# Tuning a minibinder against a short-chain dehydrogenase

The target is a short-chain dehydrogenase from a Gammaproteobacteria bacterium: MERILEVNLLAPFKVATSFRKQISMSDKKTLIMMSSDLGSVYQNTFGGLYSYRASKSGLNVVTKGMSNEWKDIIVVALAPGWCRTHLGGAEAEIDPVDSVEDQQKMFESLTASDSGKFLDRFGNDVPW

The starting design is a 64-residue minibinder: QLVLVISLKNFEKDLEKAKEIADKLFEKGYKIKTIIIMSSIGFEELVKHFLKYSNIVVIDPTDN

Predicted complex (target, then binder):
């Protein structure tokens, strides 16, 4: 089994299911699955990064499934944006510090109607 | 109110330790609003920046 699929897809899913009780005890009952724009099938116009894209796209499938089964918990897939990190490369437009600030603002705005969405750090829909 | 970030590298060993840490936070009465689950791969720098916020608790058992 490729390590990227294990770490980016299988492990996060197992963690989410194991933490369901803890999530339900939280005040907003909100679970954020850290995904990526690169997991969007619709936005994939150039290919490449096959294992990474597949792992994040698969995480989106799992996230959507959990949102449909866990009606008492807000379950959202988050694309933190193109960061100037090693993974984001030199073409990244977003400083990781700015992404964290945007994410926190977005978390405060989430409601039950947002469950099952794939959102960027601003709360806008990202196509699946 | 706290944001709890679960950042795991080794699922089996780290998960049980992470659950114990989270349970202790709830036992002590901390108000947790949101739980974020992430892989550390490709997000190591993002995790470091999460740690700069007093309302964000990062659980990463591999860091001791």
């Amino acid at each position: 089994m490729e390590r990227i699929l294990e770490v980016n897809l299988l492990a996060p899913f197992k963690v989410a299911t194991s933490f369901r009780k803890q999530i339900s005890m939280s005040d907003k009952k909100t679970l954020i699955m850290m995904s990526s724009d690169l997991g969007s099938v619709y936005q994939n116009t150039f290919g490449g990064l096959y294992s990474y894209r597949a792992s994040k796209s698969g995480l989106n499938v799992v996230t959507k499934g959990m949102s449909n089964e866990w009606k008492d918990i807000i379950v959202v897939a988050l694309a933190p944006g193109w960061c100037r990190t090693h993974l984001g490369g030199a073409e990244a437009e977003i400083d990781p510090v700015d992404s964290v600030e945007d994410q926190q603002k977005m978390f405060e705005s989430l409601t039950a109607s947002d469950s099952g969405k794939f959102l960027d750090r601003f709360g806008n829909d990202v196509p699946w | 109110q706290l944001v709890l970030v679960i950042s795991l590298k080794n699922f089996e060993k780290d998960l049980e330790k992470a659950k114990e840490i989270a349970d202790k936070l709830f036992e002590k009465g901390y108000k947790i609003k949101t739980i974020i689950i992430m892989s550390s791969i490709g997000f190591e720098e993002l995790v470091k920046h999460f740690l700069k916020y007093s309302n964000i608790v990062v659980i990463d058992p591999t860091d001791n």

The binder's second strand pairs with the target strand running from Thr30 to Met34. On one side, its first helix lies against the target helix carrying Val15, Phe19 and Gln22. On the other, its second helix reaches target Val97 and Val100.

All structures and outcomes here are computed, and none has been checked by experiment. Each step makes one change to the baseline, the best design so far.

## I37V

Binder Ile37, on the second strand, sits among target Pro12, Val15, Ala16, Leu31 and Met33, with backbone hydrogen bonds to Ile32 and Met34. Does I37V reduce binding?

Result: No, it greatly increases predicted binding, and I37V joins the baseline.

Valine keeps all those contacts, and binder Phe43 picks up target Lys56. Shedding a methyl group may let the strand settle more comfortably into a tight pocket.

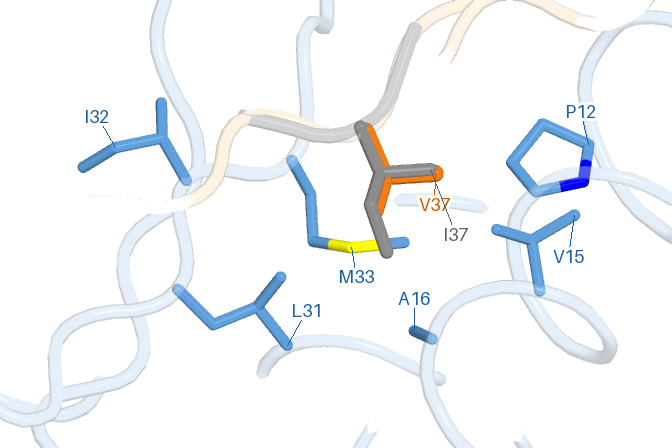
I37V among target Pro12, Val15, Ala16 and Met33, with the old side chain gray, the new one orange and target residues blue. Dashes in these pictures mark polar contacts in a single prediction; some don't hold up in repeat predictions, and the text doesn't count them.

## L46F

In the baseline, binder Leu46 on the second helix touches target Met34 and Pro80. Does L46F make the binder stick better?

Result: No, predicted binding stays roughly where it was, so leucine remains.

The ring keeps target Pro80 and reaches Cys83, Thr85, Pro96, Ser99 and Val100, but leaves Met34. A wider footprint need not be a better one.

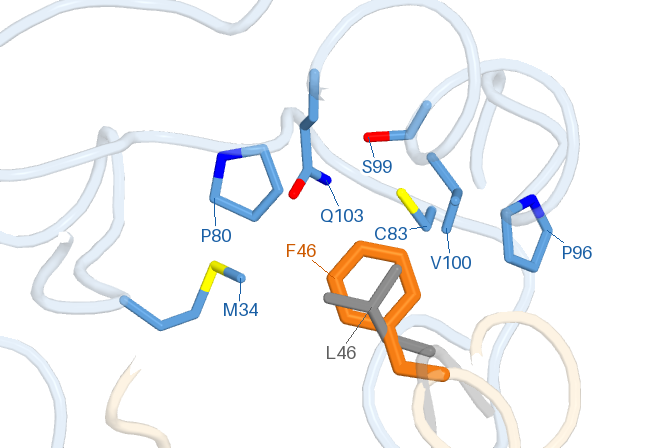
L46F near target Met34, Pro80, Cys83 and Val100.

## Y53L

Binder Tyr53, in a loop, rests against target Val100 and Glu101 and hydrogen-bonds to the Val97 backbone. Is binding diminished in the Y53L variant?

Result: No, predicted binding is about the same. The baseline stands.

Leucine touches target Val100 and Gln104, suggesting that the hydrogen bond is dispensable while Val100 stays covered.

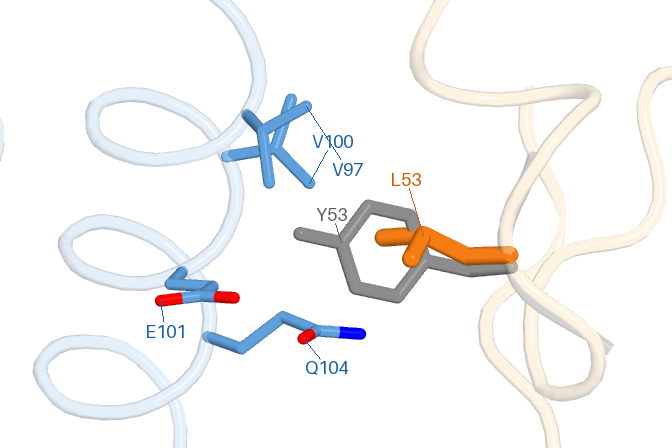
Y53L beside target Val97, Val100, Glu101 and Gln104.

## K19R

Binder Lys19, on the first helix, lies against target Phe19. Would K19R bind better or worse than the baseline?

Result: Far worse, according to the prediction. Lysine stays.

Arginine keeps both the charge and that contact. Binder Phe43 loses target Lys56 while binder Tyr53 gains target Gln104, but these shifts do not readily explain so large a drop.

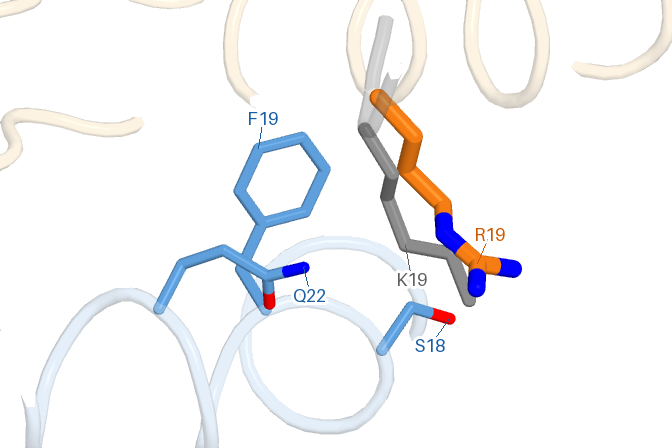
K19R beside target Ser18, Phe19 and Gln22.

## F11L

Binder Phe11, on the first helix, covers target Ala11, Lys14 and Val15. Does F11L make this a better binder?

Result: No, it is predicted to be much the same and is not kept.

Leucine retains target Ala11 and Lys14 but misses Val15. A smaller hydrophobic group seems sufficient here.

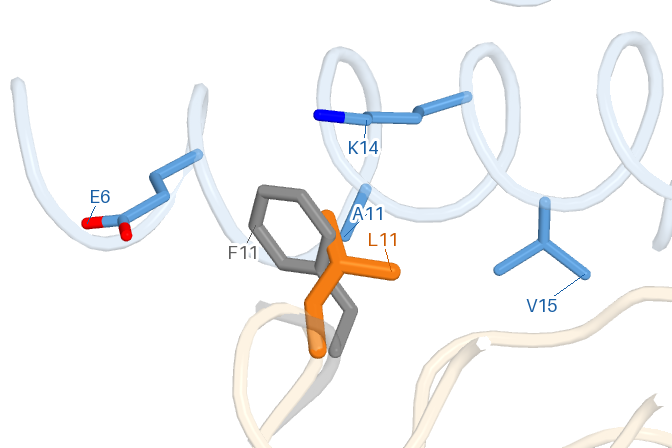
F11L against target Ala11, Lys14 and Val15.

## K33E

Binder Lys33, in the loop before the second strand, forms a salt bridge with target Glu108. It also touches target Lys28, and their backbones share a hydrogen bond. Does K33E reduce binding?

Result: Yes, it reduces predicted binding. Lysine stays.

Glutamate loses the salt bridge and sits near the similarly charged target Asp27, while the backbone bond moves to target Thr30. Losing the charge pair is the likely cost.

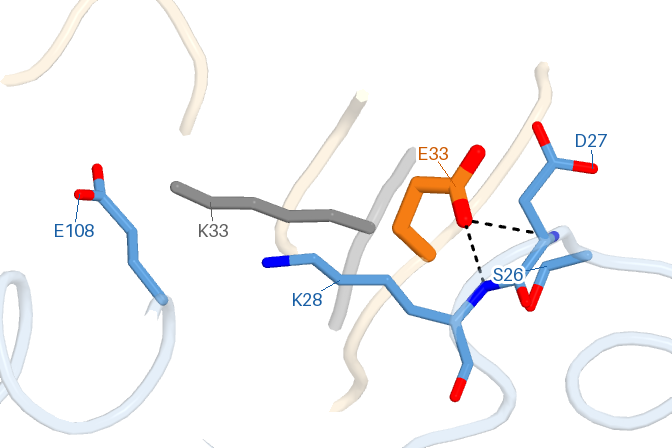
K33E near target Asp27, Lys28 and Glu108.

## G42A

Binder Gly42, in the loop after the second strand, has no consistent contact with the target. Does G42A help the binder stick?

Result: No, modelled binding stays about level, and the baseline is unchanged.

Alanine only grazes target Asn8 and Tyr52, and binder Leu46 gains target Val100. There appears to be room for a methyl group but little reward for it.

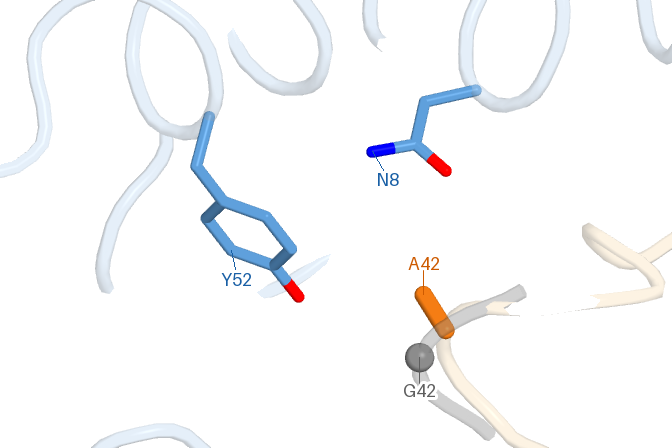
G42A near target Asn8 and Tyr52.

## L8F

Binder Leu8, in the loop before the first helix, just brushes target Val15. Is binding diminished with L8F?

Result: Yes, predicted binding is diminished, so leucine remains.

Phenylalanine meets target Ala11 and Val15. However, binder Ser39 loses its hydrogen bond to target Asn8, and binder Val37 loses target Ala16. The ring may nudge the paired strand out of place.

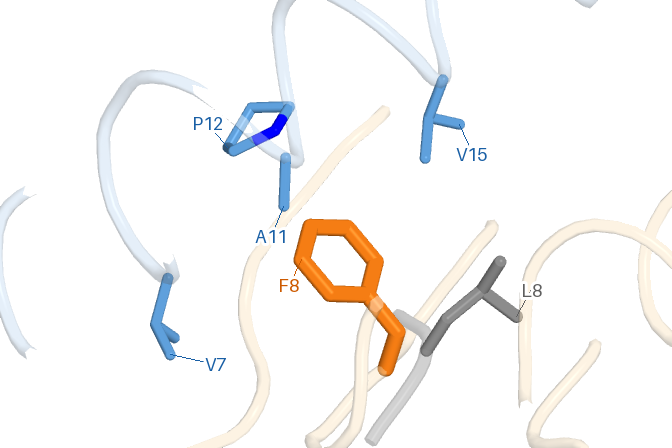
L8F beside target Val7, Ala11, Pro12 and Val15.

## F26H

Binder Phe26, on the first helix, leans on target Gln22, Met25 and Ser26. Would F26H bind better or worse than the baseline?

Result: Much worse in the model. Phenylalanine stays.

Histidine holds only target Met25, and the backbone bond between binder Lys33 and target Lys28 disappears. A smaller, more polar ring probably supports this end of the interface less well.

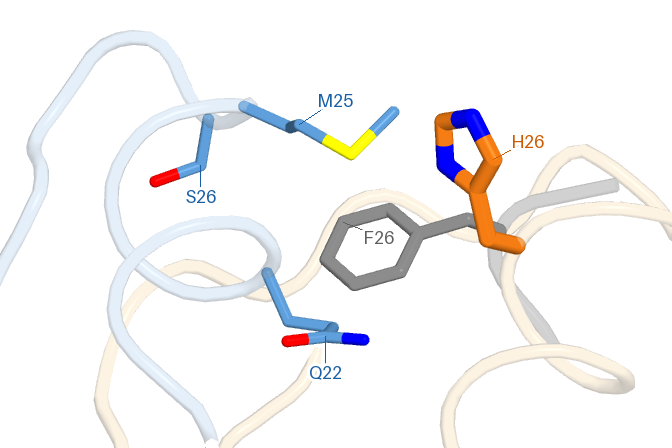
F26H against target Gln22, Met25 and Ser26.

## I35S

Binder Ile35, on the second strand, contacts target Gln22 and Ile23 while its backbone bonds to target Thr30 and Ile32. Does I35S make a better binder?

Result: No, it is predicted to make a far worse one and is dropped.

The variant cannot be placed reliably on the target, so its contacts are unknown. Small, polar serine probably removes packing that steadies the strand pairing.

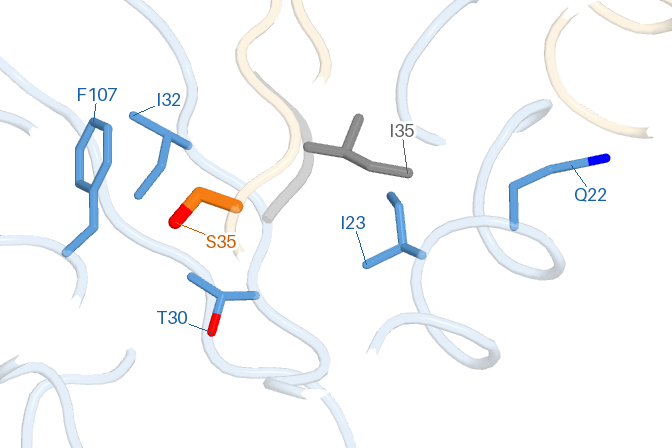
I35S laid onto the earlier design's pose, near target Gln22, Ile23, Thr30 and Ile32.

## G42M

Back in the binder's loop, Gly42 has no lasting target partner. Does G42M reduce binding?

Result: No, predicted binding holds at about the same level. Glycine stays.

Methionine reaches target Tyr52 and Leu87, and binder Glu45 gains a hydrogen bond to the backbone of target His86. As with alanine, contacts from this position seem to add little.

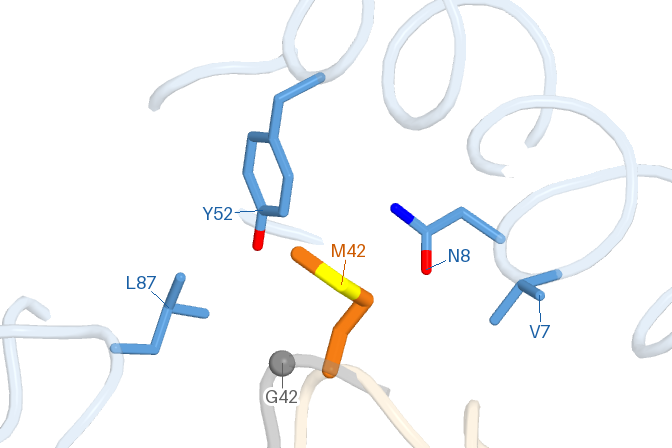
G42M near target Asn8, Tyr52 and Leu87.

## A18W

Binder Ala18, on the first helix, touches target Phe19. Does A18W make the binder stick better?

Result: No, it makes predicted binding much worse. Alanine remains.

Tryptophan still meets target Phe19, but binder Leu15 loses target Ser18 and Phe19. The bulky ring plausibly wedges the helices apart, despite new contacts from binder Leu8 and Phe11.

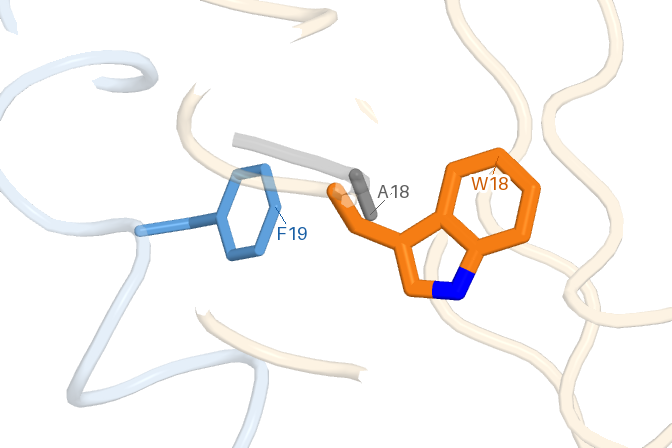
A18W beside target Phe19.

## K33N

Binder Lys33 links its loop to target Lys28 and pairs its charge with target Glu108. Is binding diminished in the K33N variant?

Result: Yes, predicted binding is sharply diminished. The baseline stands.

Asparagine touches target Lys28 and makes a backbone hydrogen bond to Ser26, but the salt bridge and the Lys28 backbone bond are gone. Binder Leu15 also loses target Ser18 and Phe19. Both replacements point to the value of the positive charge, though charge alone cannot explain why asparagine fares worse than glutamate.

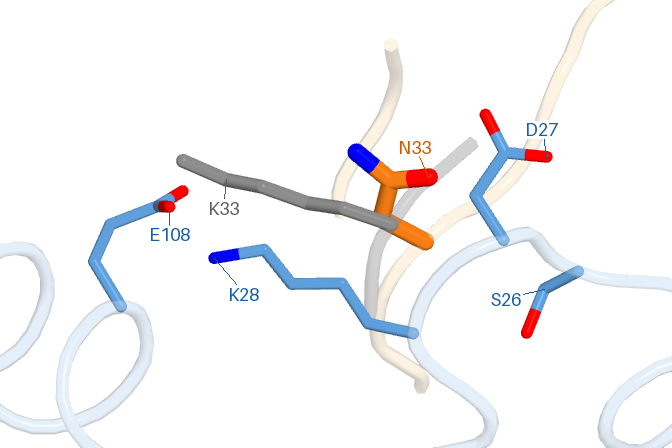
K33N near target Ser26, Lys28 and Glu108.

## I35G

Binder Ile35 extends from the paired strand to target Gln22 and Ile23. Would I35G bind better or worse than the baseline?

Result: Far worse, by prediction, and the change is discarded.

As with serine, no dependable bound arrangement emerges. Glycine removes the side chain and loosens the backbone, likely undermining both packing and pairing.

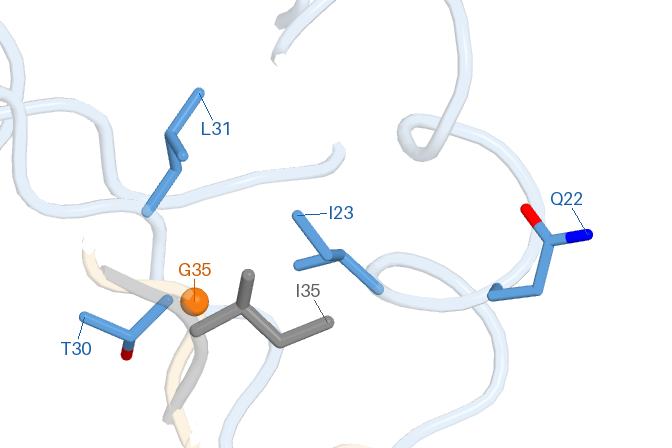
I35G near target Gln22, Ile23, Thr30 and Leu31.

## K31V

Binder Lys31, in the loop after the first helix, makes glancing contact with target Asp27. Does K31V make this a better binder?

Result: No, a worse one in the model. Lysine stays.

Valine sits against target Asp27, but cannot offer that acidic side chain a positive charge, which may explain the loss.

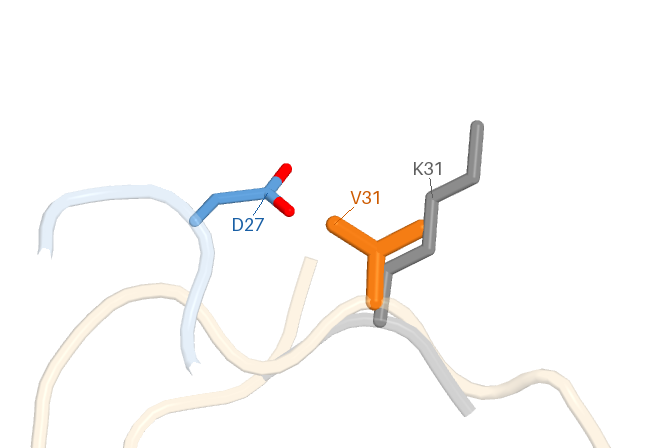
K31V beside target Asp27.

## Q1V

Gln1, at the binder's N-terminus, lightly touches target Asp27. Does Q1V reduce binding?

Result: Yes, it greatly reduces predicted binding, so glutamine remains.

Valine finds no stable partner. Binder Ile6 loses target Phe19, and binder Ile35 loses target Gln22. A polar residue may suit this spot better, though such a light contact hardly accounts for the size of the effect.

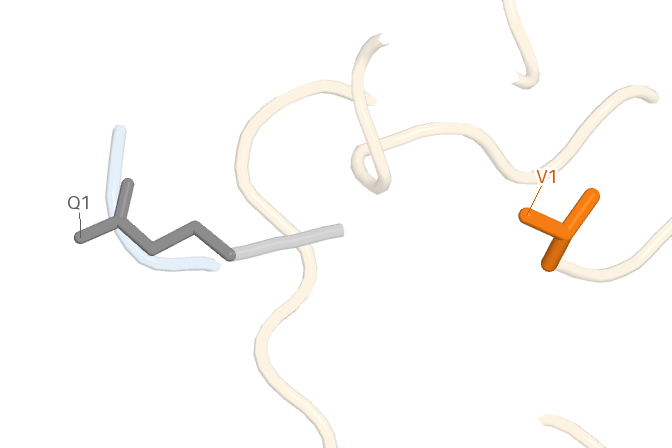
Q1V with the old binder laid onto the new pose and no target residue close enough to draw.

## L15P

Binder Leu15, within the first helix, nestles against target Val15, Ser18 and Phe19. Does L15P help the binder stick?

Result: No, computed binding becomes far worse. Leucine stays.

The model finds no trustworthy placement. Proline lacks the backbone hydrogen that a helix needs for its bonding, so it probably distorts the helix as well as removing leucine's packing.

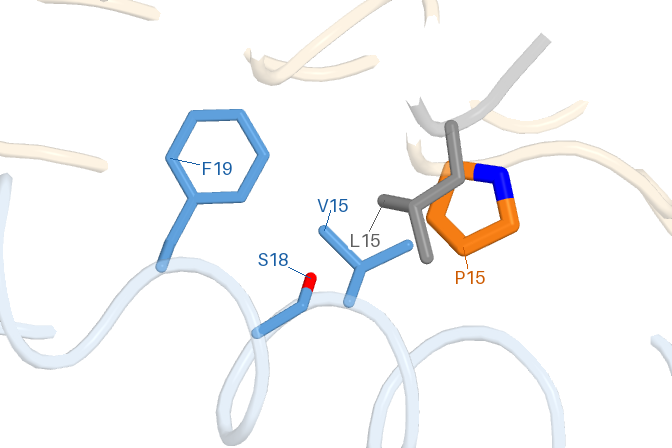
L15P near target Val15, Ser18 and Phe19.

## I35F

Binder Ile35 combines side-chain contact at target Gln22 and Ile23 with backbone bonds to target Thr30 and Ile32. Is binding diminished with I35F?

Result: No, predicted binding is greatly enhanced, and I35F joins the baseline.

Phenylalanine keeps those interactions and adds target Phe19 and Ser26, while binder Lys19 gains a hydrogen bond to target Ser18. Taken with serine and glycine, this suggests a space that rewards hydrophobic bulk and that isoleucine only partly fills.

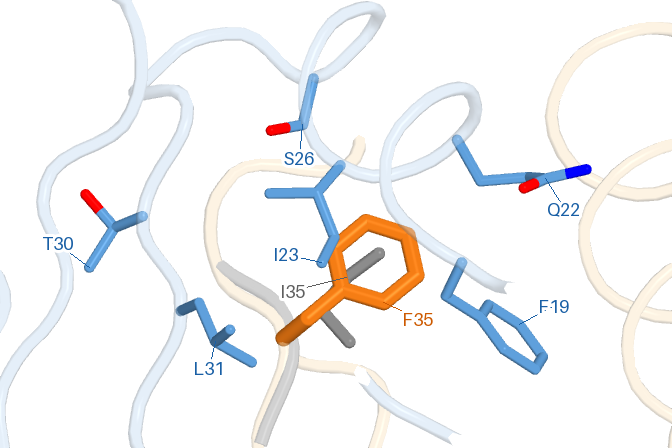
I35F among target Phe19, Gln22, Ile23 and Ser26.

## The design with I35F and I37V

The best design overall carries I35F and I37V and is predicted to bind far better than the start: QLVLVISLKNFEKDLEKAKEIADKLFEKGYKIKTFIVMSSIGFEELVKHFLKYSNIVVIDPTDN

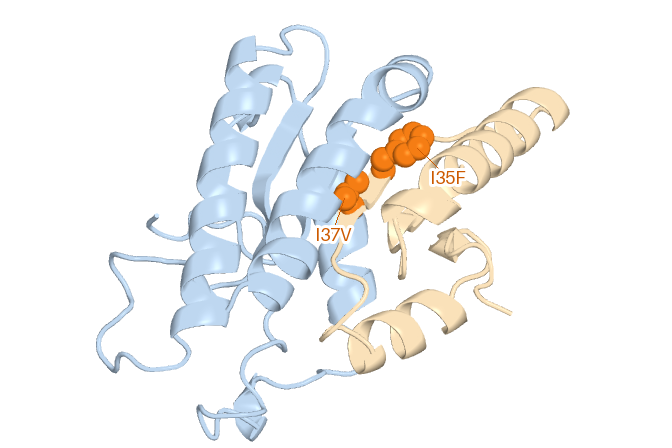
The final complex, with the target pale blue, the binder pale orange and the I35F and I37V side chains as orange spheres.

## What this target wants

The predictions favor a binder strand paired with target Thr30 to Met34, carrying hydrophobic side chains sized to their pockets: a large phenylalanine at binder position 35 and a compact valine at 37.

On the binder's first helix, they favor leucine at 15, a small alanine at 18, lysine over arginine at 19 and phenylalanine over histidine at 26. Near target Asp27 and Glu108, they prefer the binder's positive Lys31 and Lys33 and its polar Gln1. Binder positions 11, 42, 46 and 53 tolerate the changes tried, with no clear gain.

The predictions argue against small side chains at binder position 35, added bulk at 8 or 18, proline at 15, and removing positive charge beside the target's acidic residues.